User: The target is the acyl-CoA thioesterase YbgC from Alphaproteobacteria.

Target sequence: MHGFPIRVFYEDTDMAGIVYHANYLKFIERARSDWVKEQGLDQNAMREQDGIVFVVRRIEADYLMTAKYDDALEVRTTVRSMTGVRLIMGQEVVRGEEVVFRAEVTAVCVTRDGHPARLPAKLRQRVH

Starting minibinder: GVKRVTIRLRLFPDPDDKSNVASEIIASVPAEEAPDHLKHLIEYAKSLNKDYVIEAEVTYEEN

Computed backbone of the complex, before any changes:
């Protein structure tokens, strides 16, 4: 399980101090980028040398509770399944033990021309 | 209890070919917050690819 701390600044919130709804998707995107880096992948090298990029094929999200300025949040990411072409991740934004936002994210790789591509070999080696 | 709605966005590279959905976002949100959620989800979807056509559907649950 991967953990990624989030600091909530006023710019992340509306006038009442409530986190803007779209920011949860950005929080989990940052966490996925950090997770990819921890796997030893350089996304710039993937694009420039291998000609492939990650794209989000599907997000299924549940907005469960609101979060506020000064809440201590963490994005928790787990791999639910991985094939040669598809990476499915479960992500939760938590405040202590409370889940404020939950998502399932399906990521795939595509070429620069937009054609389906296999996941990087480093990730595929972990399927065993 | 709080009623919920499902917001589904589908992103299409070609408005004339609805069989090719490039990305899909499905969100379950409290019904009272749905208009604000829809606005923000559309903005997020635009950030994924500004040239794709976005189709939005909101489904209400009775009771």
């Amino acid at each position: 399980m991967h953990g990624f701390p989030i600091r909530v600044f006023y710019e992340d919130t509306d006038m009442a101090g409530i986190v803007y709804h779209a920011n949860y998707l950005k929080f989990i995107e940052r966490a996925r980028s950090d997770w990819v880096k921890e796997q030893g992948l350089d996304q710039n090298a993937m694009r420039e040398q291998d000609g492939i990029v990650f794209v989000v094929r599907r997000i299924e999200a549940d907005y469960l509770m609101t979060a506020k300025y000064d809440d201590a949040l963490e994005v928790r990411t787990t791999v639910r399944s991985m094939t040669g072409v598809r990476l499915i991740m479960g992500q939760e934004v938590v405040r202590g033990e409370e889940v404020v936002f939950r998502a399932e994210v399906t990521a795939v790789c595509v070429t620069r021309d937009g054609h389906p591509a296999r996941l990087p070999a480093k990730l595929r080696q972990r399927v065993h | 209890g709080v009623k919920r709605v499902t917001i589904r966005l589908r992103l299409f590279p070609d408005p004339d070919d609805k069989s090719n959905v490039a990305s899909e976002i499905i969100a379950s949100v409290p019904a009272e917050e749905a208009p604000d959620h829809l606005k923000h989800l559309i903005e997020y979807a635009k950030s994924l690819n500004k040239d794709y056509v976005i189709e939005a559907e909101v489904t209400y649950e009775e009771n």

All structures and effects discussed here come from computation, not from experiment.

What does the binder edit A22S do?

Reply: Binder Ala22, on strand 2, only grazes the target's Val56 and Arg57. Serine is predicted to weaken binding. Its backbone hydrogen-bonds to Arg57, while binder His40 loses target Ala22 and binder Tyr44 trades target Ile59 for Lys26. These shifts don't clearly explain the result.

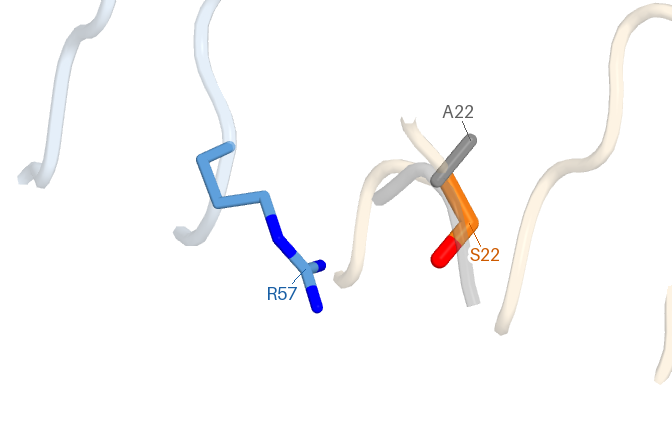
A22S beside target Arg57, with the old side chain in gray, the new one in orange and the target in blue. Only one of the repeated predictions is pictured each time, with dashes for its possible hydrogen bonds; the discussion ignores those that don't recur across predictions.

User: What about I26F?

Reply: Binder Ile26, on strand 2, lies against target Arg58 and Glu60 and pairs its backbone with Ile59 and Ala61. The edit is predicted to weaken binding. Phenylalanine keeps those contacts, but binder Arg8 and Tyr44 part from target Arg58 and Ile59, respectively. Beta-branched isoleucine may suit this paired strand better.

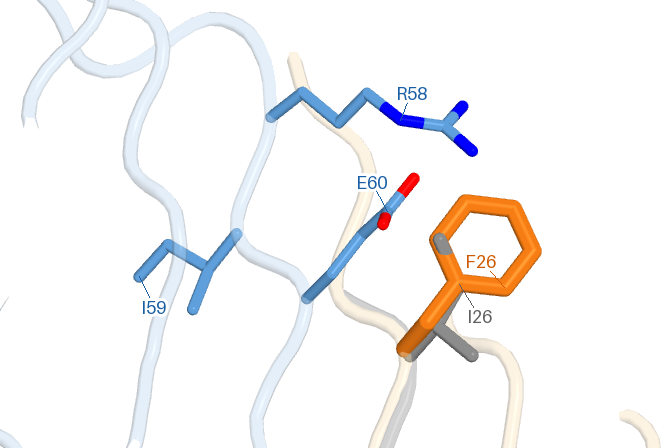
I26F with target Arg58, Ile59 and Glu60.

User: And R4M?

Reply: Arg4, on binder strand 1, hydrogen-bonds to the backbone of target Tyr63. Predicted binding weakens. Methionine makes no lasting target contact, and binder Ser28 stops resting on target Asp62. The likely cause is that methionine's side chain cannot donate the hydrogen bond.

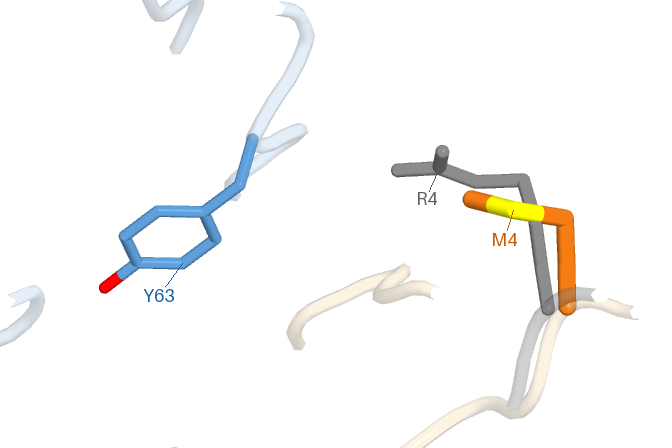
R4M with target Tyr63.

User: What happens with S23L?

Reply: Ser23, on binder strand 2, hydrogen-bonds to the backbone of target Val56. Leucine is predicted to strengthen binding. It settles against target Val56 and Arg57, and covering nonpolar surface there probably outweighs the lost bond. Binder Tyr44 also exchanges target Ile59 for Ala22 and Lys26, while binder His40 leaves target Ala22. This design becomes the parent sequence.

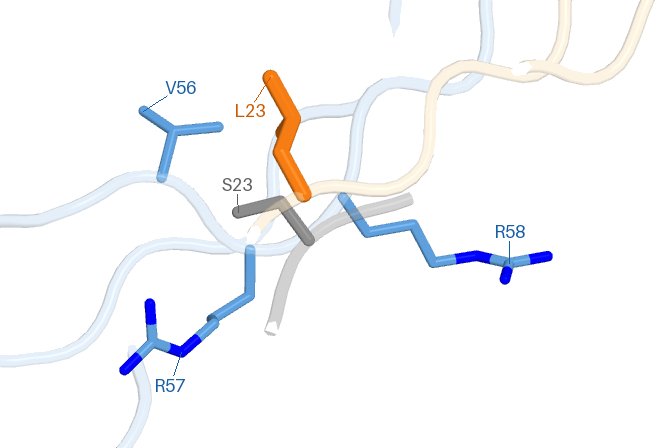
S23L with target Val56, Arg57 and Arg58.

User: How does Y44E fare on that parent sequence?

Reply: Tyr44, on binder helix 1, rests against Ala22, Leu25 and Lys26 of a target helix. The edit is predicted to weaken binding greatly. Glutamate forms a salt bridge with Lys26, but the ring's packing disappears, and binder His40 loses target His21. An ion pair apparently cannot replace that broad aromatic surface.

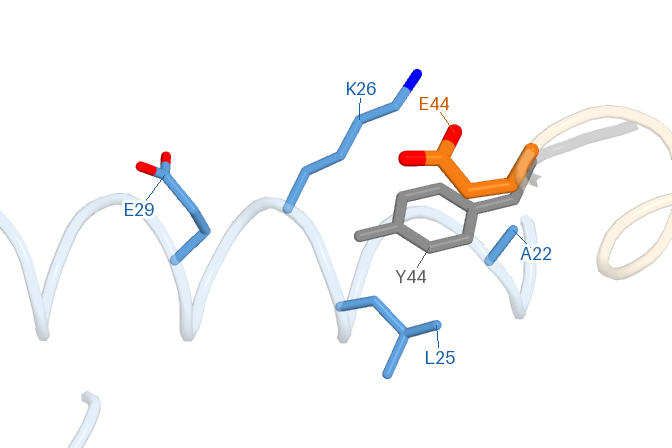
Y44E with target Ala22, Leu25, Lys26 and Glu29.

User: What does R4L do?

Reply: Binder Arg4 still bonds to the backbone of target Tyr63. Leucine is predicted to weaken binding. It has no persistent target partner, although binder Ile25 gains contact with target Ile59. As with methionine, the missing hydrogen bond is the probable cost.

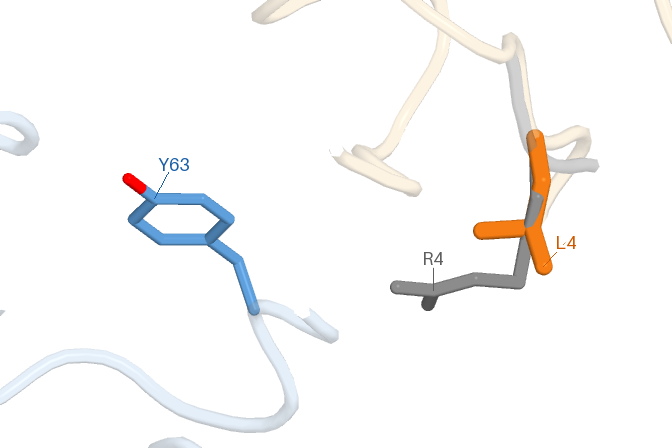
R4L with target Tyr63.

User: And H40Q?

Reply: His40, on binder helix 1, leans on target Tyr20 and His21. This edit is predicted to strengthen binding. Glutamine keeps both contacts and adds hydrogen bonds to the backbone of target His21 and Ala22, while binder Asp36 gains one to His21. Its flexible amide plausibly reaches backbone groups at the start of the target helix that the rigid ring could not. The parent sequence now carries S23L and H40Q.

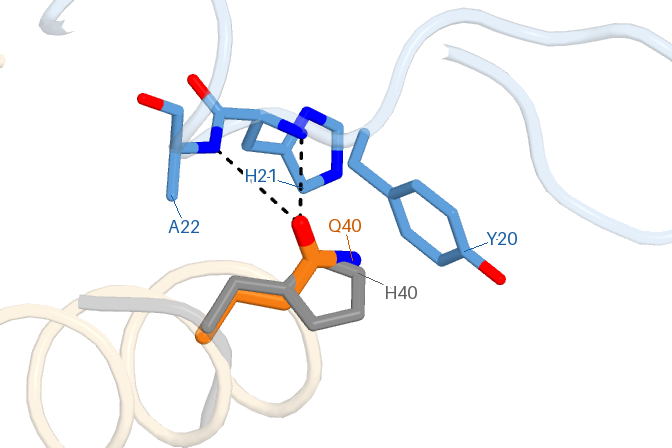
H40Q with target Tyr20, His21 and Ala22.

User: What about L41F?

Reply: Leu41, on binder helix 1, just brushes target Leu25 and Tyr63. Binding is predicted to weaken. Phenylalanine touches both more fully, but binder Asp36 loses its hydrogen bond to target His21. The larger ring may nudge the helix away from its polar contacts.

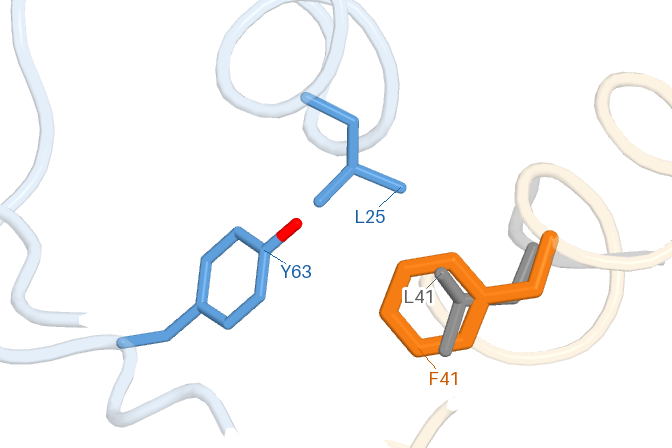
L41F with target Leu25 and Tyr63.

User: How does N49D compare?

Reply: Asn49 sits in a binder loop with no regular target contact. Predicted binding is about the same. Aspartate finds no partner either, so its charge is probably too distant to matter. The parent sequence stays as it is.

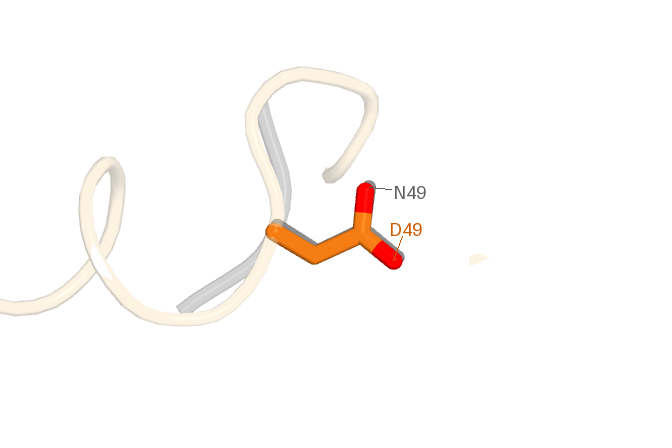
N49D, with no target residue near enough to draw.

User: What happens with L23F?

Reply: Binder Leu23 lies against target Val56 and Arg57. The edit leaves predicted binding essentially unchanged. Phenylalanine contacts Val56 and Ile59, binder Ile25 gains target Leu25 and Ile59, and binder Tyr44 loses target Lys26. Gains and losses may cancel, suggesting that either hydrophobic side chain serves here. Leucine is retained.

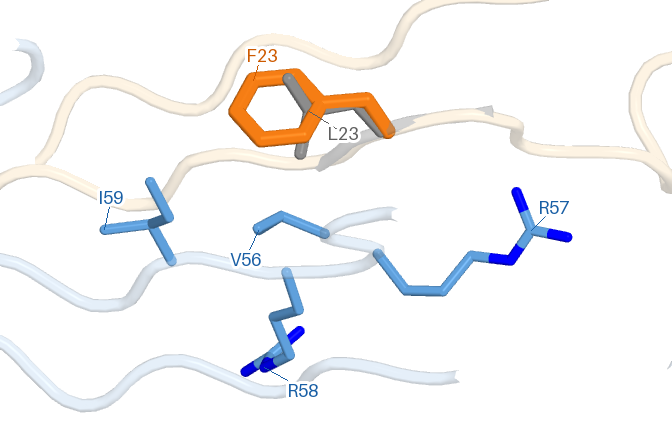
L23F with target Val56, Arg57, Arg58 and Ile59.

User: And P30L?

Reply: Pro30, on binder strand 2, has only a glancing contact with target Tyr63. Little change in binding is predicted. Leucine does not engage the target, so this position seems peripheral, and proline stays.

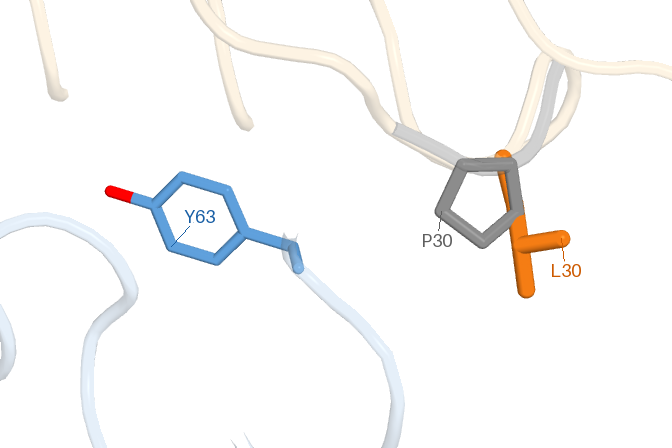
P30L with target Tyr63.

User: What does R8L do?

Reply: Arg8, on binder strand 1, sits near target Arg58, another positive charge. Predicted binding holds roughly level. Leucine removes that pairing and adds no contact. Any repulsion may be mild, since water can screen flexible charged side chains. The edit is not kept.

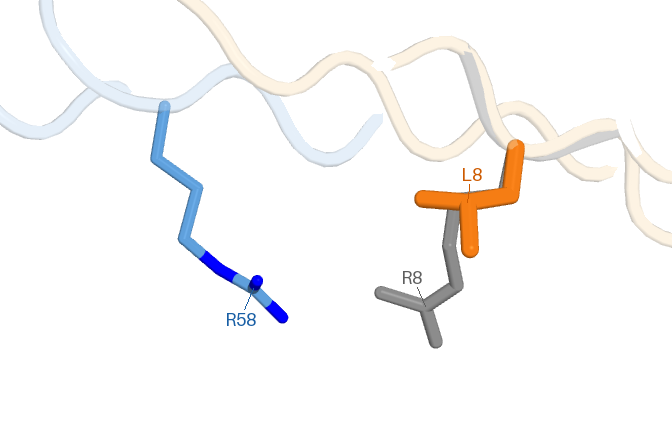
R8L with target Arg58.

User: What about I54V?

Reply: Ile54, on binder strand 3, has no sustained contact with the target. The design is predicted to bind about as well as the parent sequence. Valine also stays clear of the target, which probably explains why trimming a methyl group matters little. Isoleucine remains.

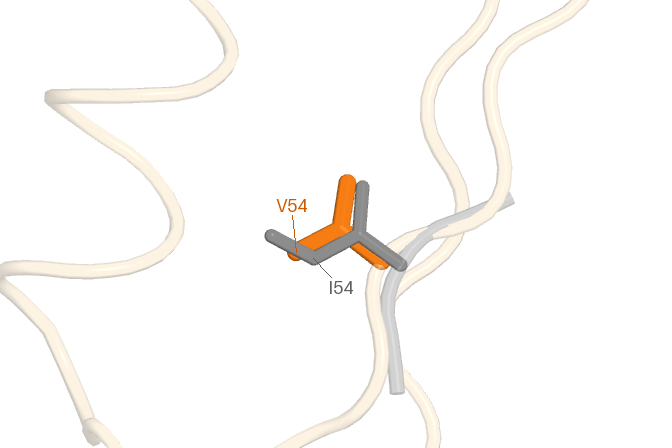
I54V, with no target residue close enough to show.

User: How does I25Y fare?

Reply: Ile25, on binder strand 2, lightly touches target Ile59. Tyrosine is predicted to weaken binding sharply. It presses against target Leu25, Ile59 and Ala61 and hydrogen-bonds to Tyr63, and binder Ala27 gains contact with Ala61. However, binder Ser28 loses its backbone pairing with Ala61 and its contact with Asp62, and binder Arg4 loses its bond to Tyr63. The bulky ring probably pries that end of the paired strands apart.

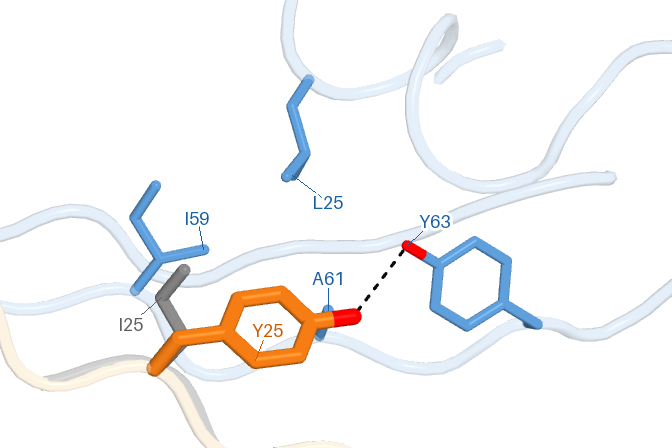
I25Y with target Leu25, Ile59, Ala61 and Tyr63.

User: And E24Y?

Reply: Glu24, on binder strand 2, pairs its backbone with target Arg57 and Ile59 and forms a salt bridge with Arg58. Binding is predicted to stay about the same. Tyrosine preserves the backbone bonds and lies against Arg58, which is no longer close to binder Arg8. Those changes may offset the lost salt bridge. The parent sequence keeps glutamate.

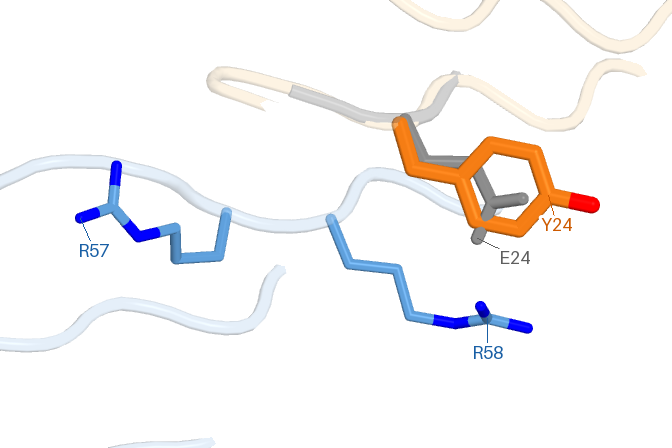
E24Y with target Arg57 and Arg58.

User: What happens with V58I?

Reply: Binder Val58, on strand 3, lies outside the interface. No appreciable change in binding is predicted. Isoleucine does not engage the target either, presumably leaving the interface undisturbed, and the edit is not carried forward.

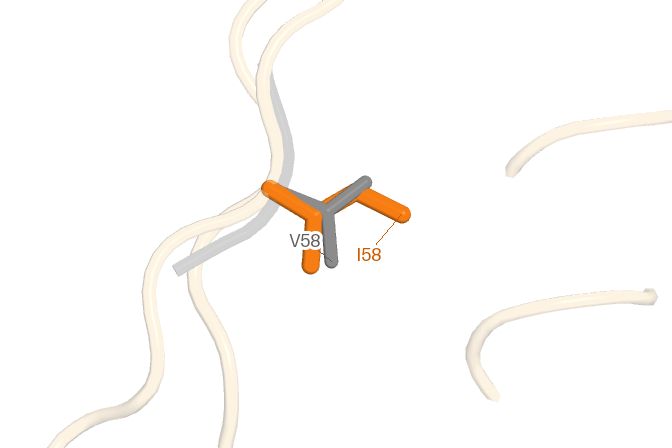
V58I, with no target residue within drawing range.

User: What about E24I?

Reply: Binder Glu24 has its salt bridge to target Arg58 and its backbone bonds to Arg57 and Ile59. Predicted binding is again much the same. Isoleucine keeps only the backbone bonds, and binder Ile26 loses contact with Arg58. Together with E24Y, this suggests that the backbone matters more here than the charge. Glutamate stays.

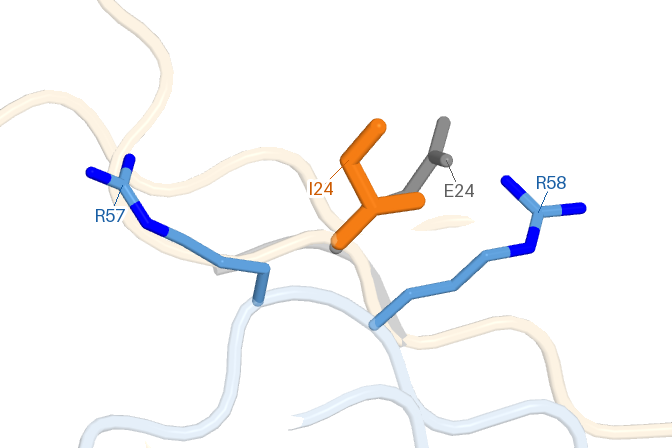
E24I with target Arg57 and Arg58.

User: What does R4M do now that the parent sequence has S23L and H40Q?

Reply: Binder Arg4 reaches the backbone of target Tyr63 here too. Methionine is once more predicted to weaken binding. It forms no stable target contact, and nothing else is lost this time, which points more directly to the hydrogen bond as the cause.

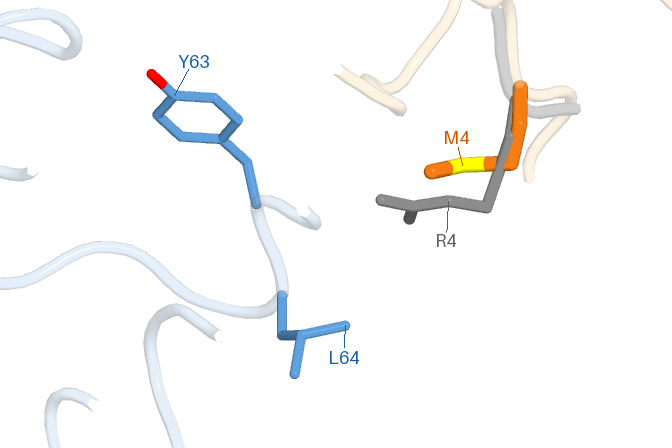
R4M with target Tyr63 and Leu64.

User: Which design is best overall?

Reply: The one carrying S23L and H40Q. It is predicted to bind far more strongly than the starting design, and its interface is modelled with confidence.

Final sequence: GVKRVTIRLRLFPDPDDKSNVALEIIASVPAEEAPDHLKQLIEYAKSLNKDYVIEAEVTYEEN

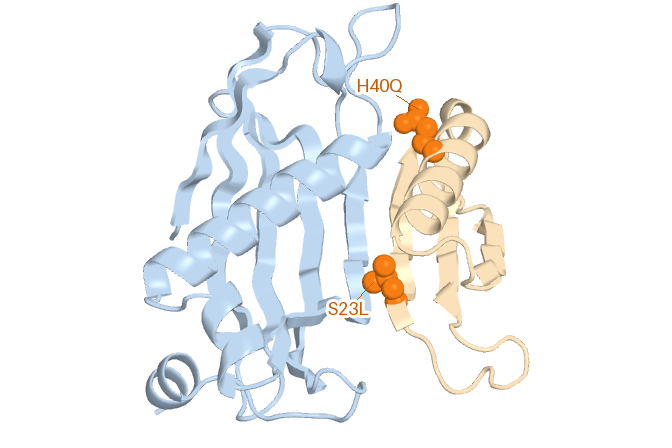
The whole final complex, with the target in pale blue, the binder in pale orange and the side chains that differ from the start as orange spheres.

User: What does this target want from a binder?

Reply: The predictions favor a binder strand that pairs with the target's strand from Arg57 to Tyr63, through the backbones of binder Glu24, Ile26 and Ser28. Along that strand, they prefer a hydrophobic side chain at position 23, either leucine or phenylalanine, against target Val56, and isoleucine over phenylalanine at 26. Position 24 tolerates losing its salt bridge. Arginine is favored at binder position 4, probably because it can donate a hydrogen bond to the backbone of target Tyr63.

On the binder helix, the predictions favor glutamine at 40, bonding to the backbone of target His21 and Ala22, and tyrosine at 44, covering target Ala22, Leu25 and Lys26. Binder Asp36 and His37 also hydrogen-bond to target His21, though no edit tests them directly.

They disfavor serine at binder position 22, nonpolar replacements for Arg4, and especially trading the Tyr44 ring for glutamate. They also argue against tyrosine at 25 and phenylalanine at 41, where extra packing comes at the expense of existing hydrogen bonds.